Antibody substitutions against a Paenibacillus DUF2642 protein

The target is a DUF2642 domain-containing protein from Paenibacillus.

Target sequence: MNQPYAVQPQPIFEVQPFVVQALQSLLGQTLVLETPRGSVSGALKDVKPDHVVVHGTDGNLYFVAVCHIIWIMPVK

Starting antibody Fv, numbered sequentially along each chain: VH: EVQLVQSGAEVKKPGASVKVSCKASGYTFTDYMMHWVRQAPGQGLEWIGYIVPGYDHTTYARKFQGRVTMTADTSTSTVYMELSSLRSEDTAVYYCARSNLFPLRGIEYWGQGTLVTVSS VL: DVQVTQSPSSLSASVGDRVTITCRSSQSIDADDIDTSLSWYLHKPGKAPQLLIYEISNRASGVPDRFSGSGSGTDFTLTISSLQPEDFATYYCQQESYSSSTFGQGTKVEIK

Predicted structure:
């Protein structure tokens, strides 16, 4: 993070406003979500307060709890 | 009140296709998933697959891949299941059934069932 | 695909009996899992299946407290503490995920 010292990252293991807001900004885009059970790659279809919906590159639909998201990688 | 009303009984010959409808009411159609489950005479319940109208998504059991198609019409809140290349062992009562989308909590609401008979 | 096996395939019992049905899944299921579920259903001829238990041990709305579910890992149990006349039916367990679902083969509970 190259921003001034006032910006503090928040843990993604809990429901956090910044995590949900970041996910909402990525709606319709392809991303990778890391979870304790592995990575989910695909198009972000929906963001709910407690989970997200991803149309995986494998053709499956994934419902990932926000509290299980370790990190988020947008794919350009 | 959640209601799932299925189309009437069908009699088909082997090799034909059948399309069963399931009209949903009493809830927001696009917020839930709809399963299809069948029971052949003397047999147990067999899951066929589900459709999620809100995300335009289907998942089919491996046994039915290539023979089943599920579609939804959001304007009428109706789900359709089409099974092709019918065989006598496809004779069964077919149920549509709604479950919670997230988290998974079993399948609480069931249609009345549709008897499909496949005979020569 | 997940395999789900019920035991016994049938049993005979009298009103008032305690009935236990077991379900074994080839995939381990944790009570904290939110993307998989283990459920139990009651099914009578001519009627739609009725959800009894979801997520291993939670009773569905309107289900009497004589029905209970338990288990962990790969082994799960439905117990009817005192069988009633309306409980003579076929019972199914179900393992479900967003990628697949499997019902057990069923357990028919008959009047002795």
């Amino acid at each position: 993070m190259n921003q001034p010292y006032a910006v503090q990252p928040q843990p993604i293991f809990e429901v956090q406003p910044f995590v949900v807001q970041a996910l909402q900004s990525l709606l319709g885009q392809t991303l990778v979500l890391e979870t304790p059970r592995g990575s989910v790659s695909g198009a972000l279809k929906d963001v709910k307060p407690d989970h997200v919906v991803v149309h995986g590159t494998d053709g499956n639909l994934y419902f990932v709890a926000v509290c299980h998201i370790i990190w988020i990688m947008p794919v350009k | 009140e959640v209601q799932l009303v299925q189309s009437g009984a069908e009699v088909k010959k082997p090799g034909a296709s059948v399309k069963v409808s399931c009209k949903a009411s009493g809830y927001t159609f696009t917020d839930y998933m709809m399963h299809w489950v069948r029971q052949a005479p003397g047999q147990g319940l067999e899951w066929i697959g589900y459709i999620v109208p809100g995300y335009d998504h289907t998942t089919y059991a491996r046994k039915f891949q290539g023979r089943v198609t599920m579609t939804a019409d959001t304007s009428t809140s109706t789900v359709y299941m089409e099974l092709s290349s019918l065989r006598s062992e496809d004779t069964a009562v077919y149920y549509c059934a709604r479950s919670n989308l997230f988290p998974l909590r079993g399948i609480e609401y069931w249609g009345q069932g549709t008897l499909v008979t496949v005979s020569s | 695909d997940v395999q789900v096996t019920q035991s016994p395939s049938s049993l005979s019992a009298s009103v008032g009996d305690r009935v236990t049905i077991t379900c074994r899944s080839s995939q381990s299921i944790d009570a904290d899992d939110i993307d998989t579920s283990l459920s139990w259903y009651l099914h009578k001829p001519g009627k739609a299946p009725q959800l009894l238990i979801y997520e291993i041990s939670n009773r569905a709305s309107g289900v009497p407290d004589r029905f209970s579910g338990s288990g962990s890992g790969t082994d799960f149990t439905l117990t009817i503490s005192s069988l009633q006349p309306e409980d003579f039916a076929t019972y199914y367990c179900q393992q479900e995920s967003y990628s697949s679902s499997t019902f057990g083969q069923g357990t028919k509970v008959e009047i002795k």

Every structure and change in binding described here is a computed prediction, not a measurement.

Problem: The starting design is the first reference for comparison. How does a mutant with heavy-chain F102→L in CDR-H3 and light-chain D33→N in CDR-L1 fare?

Solution: The pair is computed to be unfavorable and is dropped. Leucine keeps the phenylalanine's contacts with target H51 and F63 but misses A65, while uncharged asparagine gives up the salt bridge to target R37. Heavy-chain V52 also loses target L61, and light-chain I34 loses target H68. Either substitution could be responsible.

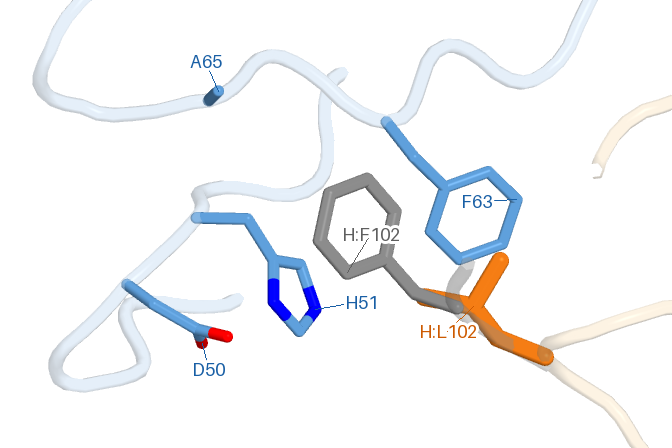
Heavy-chain F102→L, with the old side chain gray, the new one orange, and target D50, H51, F63 and A65 blue. The close-ups each come from a single predicted structure, whose polar contacts are dashed; only those that persist from model to model count as bonds in the text.

Problem: What follows from heavy-chain H57→S in CDR-H2 together with heavy-chain L101→I in CDR-H3?

Solution: This mutant is computed to be unfavorable, so the reference stands. Histidine touches target N60 and L61, whereas the smaller serine reaches only L61. Isoleucine meets target F63 as leucine does, but neighboring heavy-chain F102 trades target F63 for D50. Either loss may matter, and the two substitutions cannot be separated.

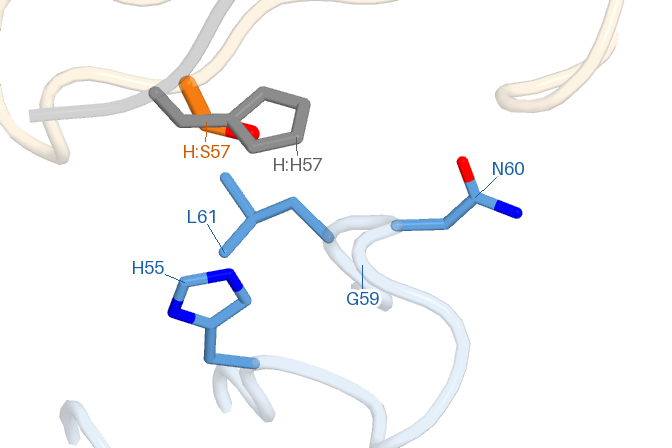
Heavy-chain H57→S beside target H55, G59, N60 and L61.

Problem: How does heavy-chain H57→F combined with heavy-chain F102→M compare?

Solution: The combination is computed to be unfavorable and is not kept. Phenylalanine at 57 adds target H55 and G59 to N60 and L61, but methionine at 102 retains only target H51 and F63, losing A65. Heavy-chain V52 and Y55 both leave target L61, and light-chain I34 leaves target H68. Wider contact at one position can come with losses elsewhere.

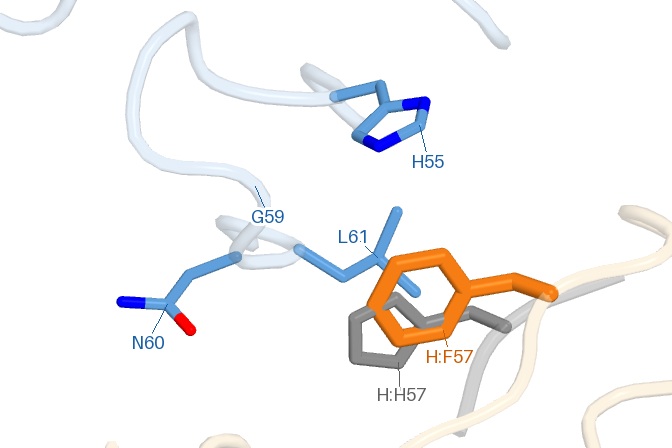
Heavy-chain H57→F with target H55, G59, N60 and L61.

Problem: What is the effect of heavy-chain D56→G, which removes a side chain from CDR-H2?

Solution: It is computed to be unfavorable, and aspartate stays. Neither residue has a lasting contact with the target, so contacts do not explain the result. Glycine may loosen the loop between heavy-chain Y55 and H57, which both touch the target.

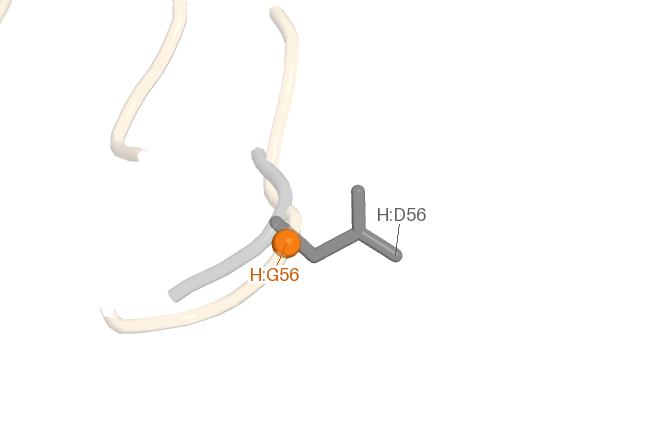
Heavy-chain D56→G, with no target residue near enough to draw.

Problem: Heavy-chain V52→W puts a large aromatic side chain in CDR-H2. What happens?

Solution: The substitution is computed to be strongly unfavorable and is discarded. Valine rests against target L61, while the tryptophan mutant cannot be placed reliably on the target. The indole may be too bulky for the space valine occupies.

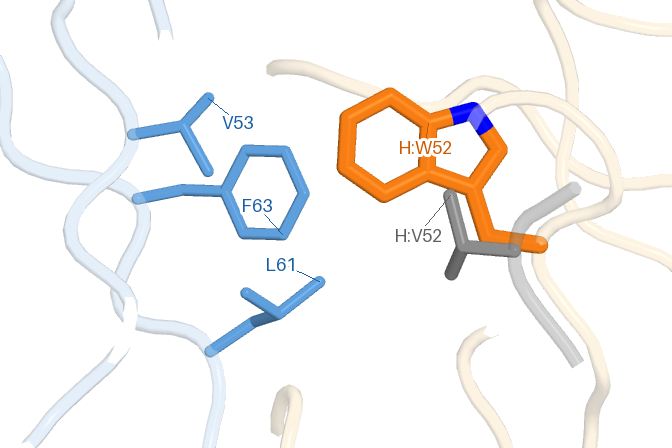
Heavy-chain V52→W near target V53, L61 and F63.

Problem: Does lengthening an acidic side chain in CDR-L1, through light-chain D35→E, matter?

Solution: The change is computed to be neutral, and the reference keeps aspartate. Both residues form a salt bridge with target R37, suggesting that this charge pair can accommodate an extra methylene group.

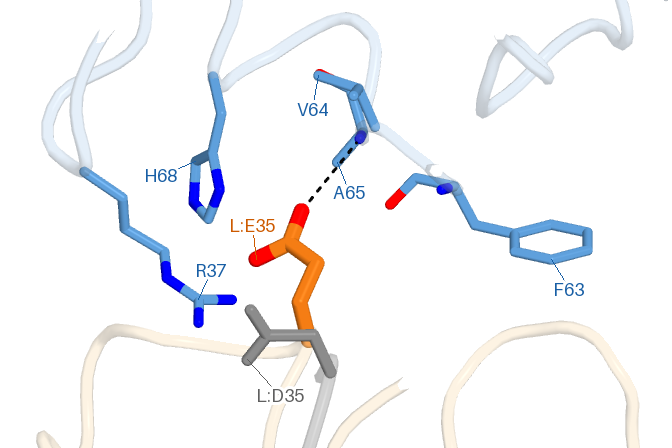
Light-chain D35→E with target R37, F63, V64, A65 and H68.

Problem: What does light-chain I34→M, an exchange of hydrophobic residues in CDR-L1, do?

Solution: It is computed to be favorable, and this mutant becomes the reference. Isoleucine lies against target H68, whereas methionine only grazes target A65 and C67. A flexible, unbranched side chain may fit more easily here, though such faint contacts do not account for the gain.

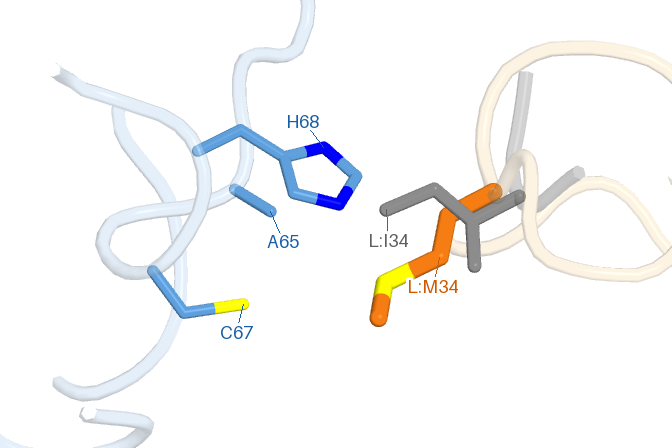
Light-chain I34→M beside target A65, C67 and H68.

Problem: How does a mutant with heavy-chain Y55→P in CDR-H2 and light-chain D35→S fare?

Solution: Together they are computed to be strongly unfavorable, and neither is kept. In the reference, tyrosine hydrogen-bonds to target D46 and lies against D46, V53, L61 and F63, while aspartate pairs with target R37. The mutant has no dependable modelled placement. Proline lacks the aromatic ring and hydroxyl, and serine lacks the charge, so both could contribute.

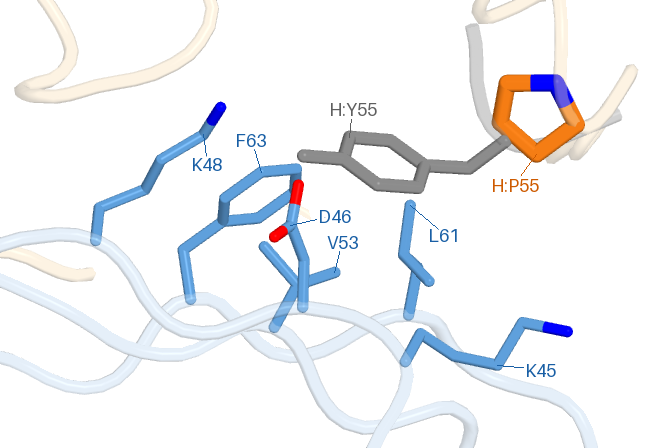
Heavy-chain Y55→P, overlaid on the reference pose, with target K45, D46, K48, V53, L61 and F63.

Problem: What happens with two new tyrosines, from heavy-chain F102→Y in CDR-H3 and light-chain S99→Y in CDR-L3?

Solution: The net effect is computed to be neutral, so the reference is unchanged. Tyrosine at heavy-chain 102 still meets target H51 and F63 but no longer A65. At light-chain 99, where serine has no lasting contact, tyrosine reaches target N60 and Y62. The two substitutions may each matter little, or their effects may cancel.

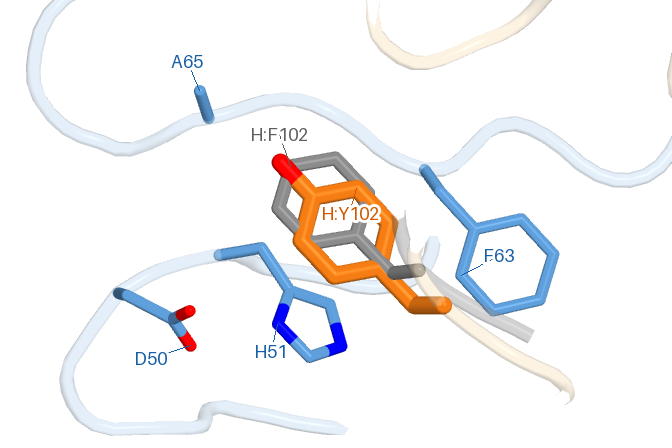
Heavy-chain F102→Y with target D50, H51, F63 and A65.

Problem: What about heavy-chain Y55→I paired with heavy-chain H57→F?

Solution: This pair is computed to be strongly unfavorable, leaving the reference as it is. No trustworthy arrangement of the complex emerges. Isoleucine cannot reproduce tyrosine's hydrogen bond to target D46, and phenylalanine removes histidine's polar atoms from beside target N60 and L61. Losing the tyrosine is a plausible cause, but it is not isolated.

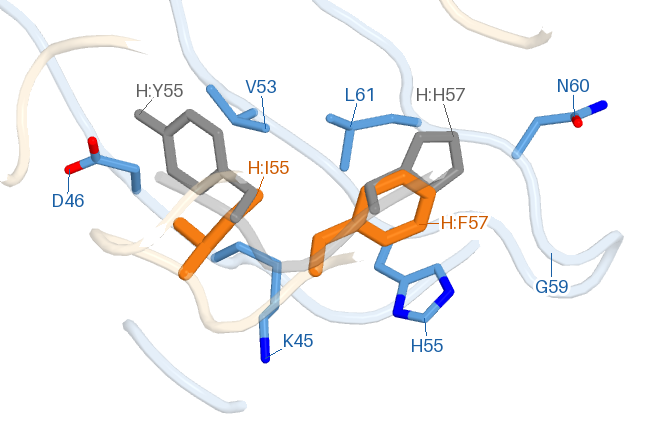
Heavy-chain Y55→I and H57→F with target K45, D46, V53, H55, G59, N60 and L61.

Problem: Heavy-chain F102→Q exchanges an aromatic ring for a polar amide. How does this mutant compare?

Solution: Glutamine is computed to be strongly unfavorable, and phenylalanine stays. The ring lies against target H51, F63 and A65, and without it the antibody's position on the target is uncertain. An amide is probably a poor partner for this largely nonpolar patch.

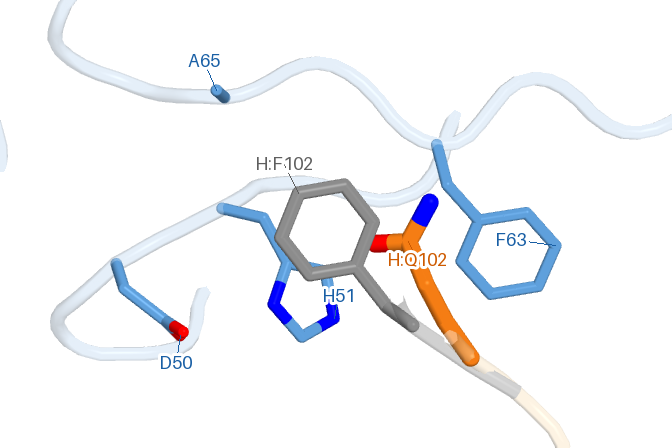
Heavy-chain F102→Q near target D50, H51, F63 and A65.

Problem: What is the effect of light-chain D32→E in CDR-L1?

Solution: This substitution is computed to be neutral and is not carried forward. Aspartate only brushes target H68, and glutamate has no persistent contact. The position seems to lie at the rim of the interface, where a longer side chain of the same charge makes little difference.

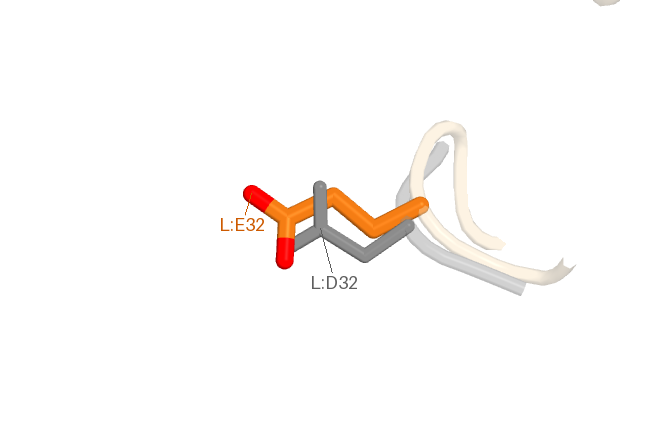
Light-chain D32→E, with no target residue close enough to show.

Problem: What follows from light-chain D33→G, one position further along the loop?

Solution: The mutant is computed to be neutral, and the reference stands. Aspartate forms a salt bridge with target R37, while glycine makes no stable contact. That bridge appears dispensable, perhaps because light-chain D35 also pairs with the same arginine.

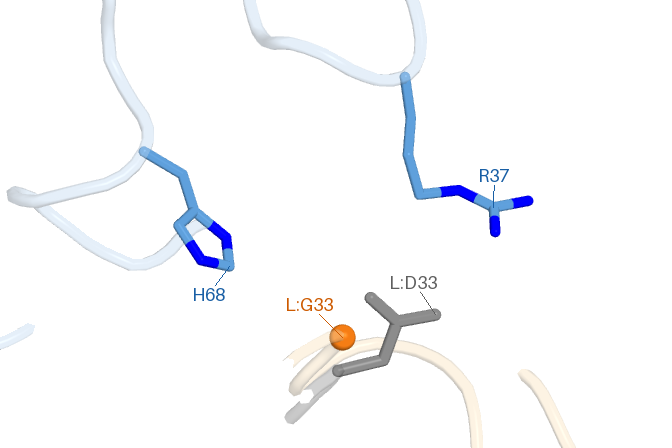
Light-chain D33→G beside target R37 and H68.

Problem: How does heavy-chain F102→Y fare in combination with light-chain D33→W?

Solution: The pair is computed to be favorable, and both substitutions join light-chain M34 in the new reference. Tyrosine keeps target H51 and F63 and loses A65, and heavy-chain V52 no longer touches target L61. Tryptophan gives up aspartate's salt bridge but spreads over target T35, P36, R37 and H68. A broad indole is well suited to lie against proline, arginine and histidine, making it a plausible source of the gain, though neither substitution is tested alone.

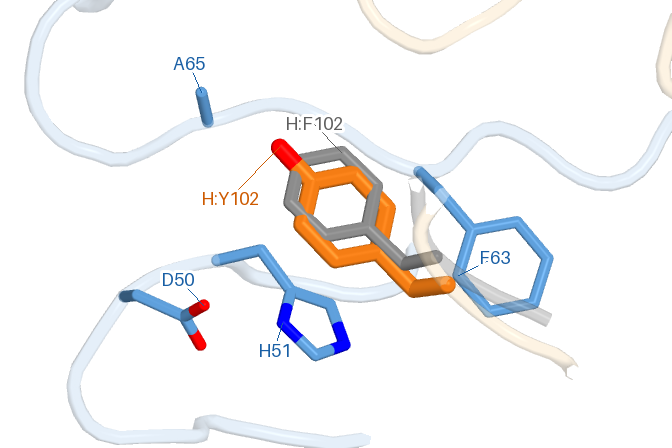
Heavy-chain F102→Y beside target D50, H51, F63 and A65.

Problem: What do the adjacent CDR-H3 substitutions heavy-chain L101→I and Y102→M do?

Solution: They are computed to be strongly unfavorable and are dropped. Isoleucine preserves leucine's contact with target F63, and methionine adds target V64 and A65 to tyrosine's H51 and F63, but the antibody shifts on the target. The altered branching at 101, the missing ring at 102, or both may disturb the fit despite the extra contacts.

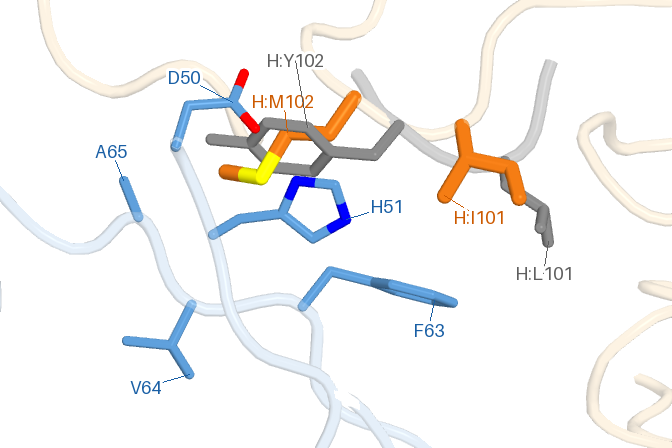
Heavy-chain Y102→M and L101→I with target D50, H51, F63, V64 and A65.

Problem: Heavy-chain Y102→I puts a branched hydrophobic side chain in place of the ring. What happens?

Solution: Isoleucine is computed to be strongly unfavorable, so tyrosine remains. Both residues touch target H51 and F63, and the contact partners alone do not explain the difference. A flat aromatic face may fit against these target rings in a way that an aliphatic side chain cannot.

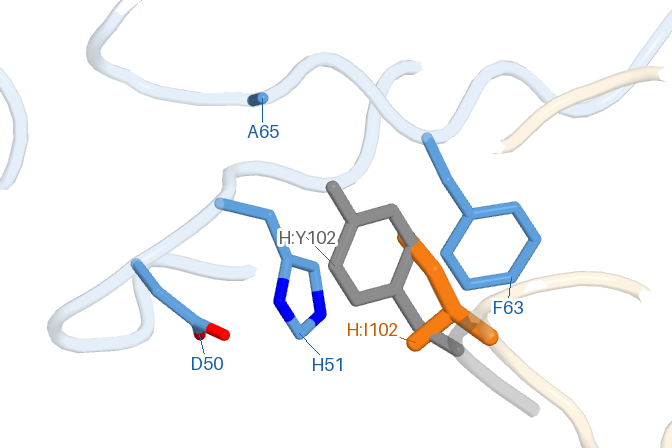
Heavy-chain Y102→I near target D50, H51, F63 and A65.

Problem: How does heavy-chain Y102→N, which introduces a short polar side chain, compare?

Solution: The change is computed to be strongly unfavorable and is not kept. Tyrosine rests on target H51 and F63, whereas the asparagine mutant yields no reliable model of the complex. As with glutamine, an amide seems unable to stand in for the ring.

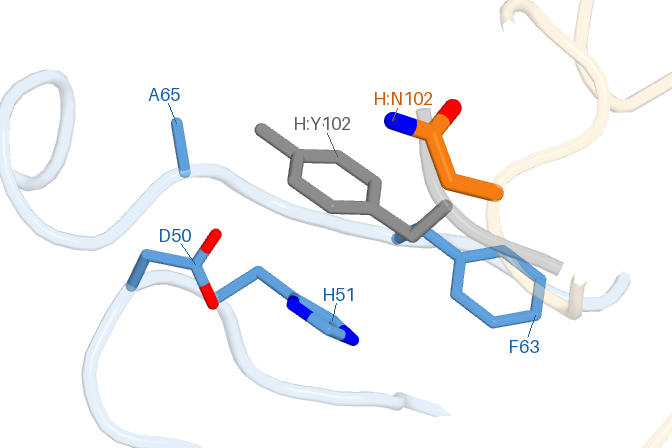
Heavy-chain Y102→N with target D50, H51, F63 and A65.

The best design overall carries heavy-chain F102→Y with light-chain D33→W and I34→M. Relative to the start it is computed to be strongly favorable, and its interface is predicted with moderate confidence.

Final antibody Fv: VH: EVQLVQSGAEVKKPGASVKVSCKASGYTFTDYMMHWVRQAPGQGLEWIGYIVPGYDHTTYARKFQGRVTMTADTSTSTVYMELSSLRSEDTAVYYCARSNLYPLRGIEYWGQGTLVTVSS VL: DVQVTQSPSSLSASVGDRVTITCRSSQSIDADWMDTSLSWYLHKPGKAPQLLIYEISNRASGVPDRFSGSGSGTDFTLTISSLQPEDFATYYCQQESYSSSTFGQGTKVEIK

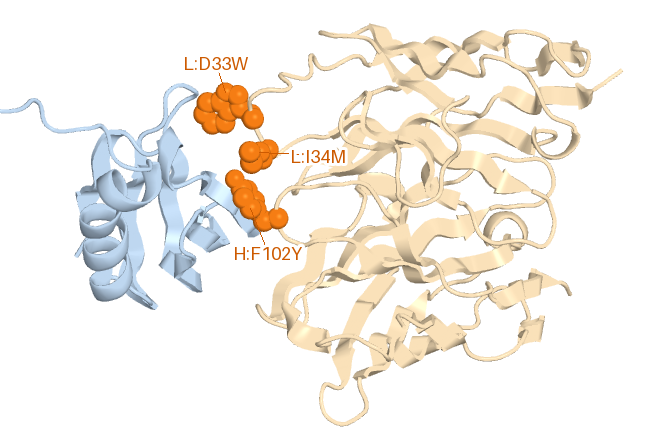
The whole final complex, with the target pale blue, the antibody pale orange, and side chains that differ from the start as orange spheres.

The predictions favor a binder that surrounds target F63 with aromatic and hydrophobic side chains, here heavy-chain Y55, L101 and Y102 and light-chain Y98. The clearest preference is for phenylalanine or tyrosine at heavy-chain 102, against target H51 and F63, since every mutant with an aliphatic or amide side chain there is computed to be unfavorable. In CDR-H2, the predictions favor keeping heavy-chain Y55, with its hydrogen bond to target D46, and heavy-chain H57, beside target N60 and L61. These positions and heavy-chain 101 are changed only in double mutants, so their individual importance is less certain. Tryptophan at heavy-chain 52 and glycine at heavy-chain 56 are best avoided.

In CDR-L1, the favored arrangement has methionine at light-chain 34 and an acidic residue of either length at light-chain 35 to pair with target R37. Light-chain 33 appears not to need its charge, and tryptophan there, covering target T35, P36, R37 and H68, is favored together with heavy-chain Y102. Extra contacts alone are a poor guide, because several mutants gain them without any predicted improvement in binding.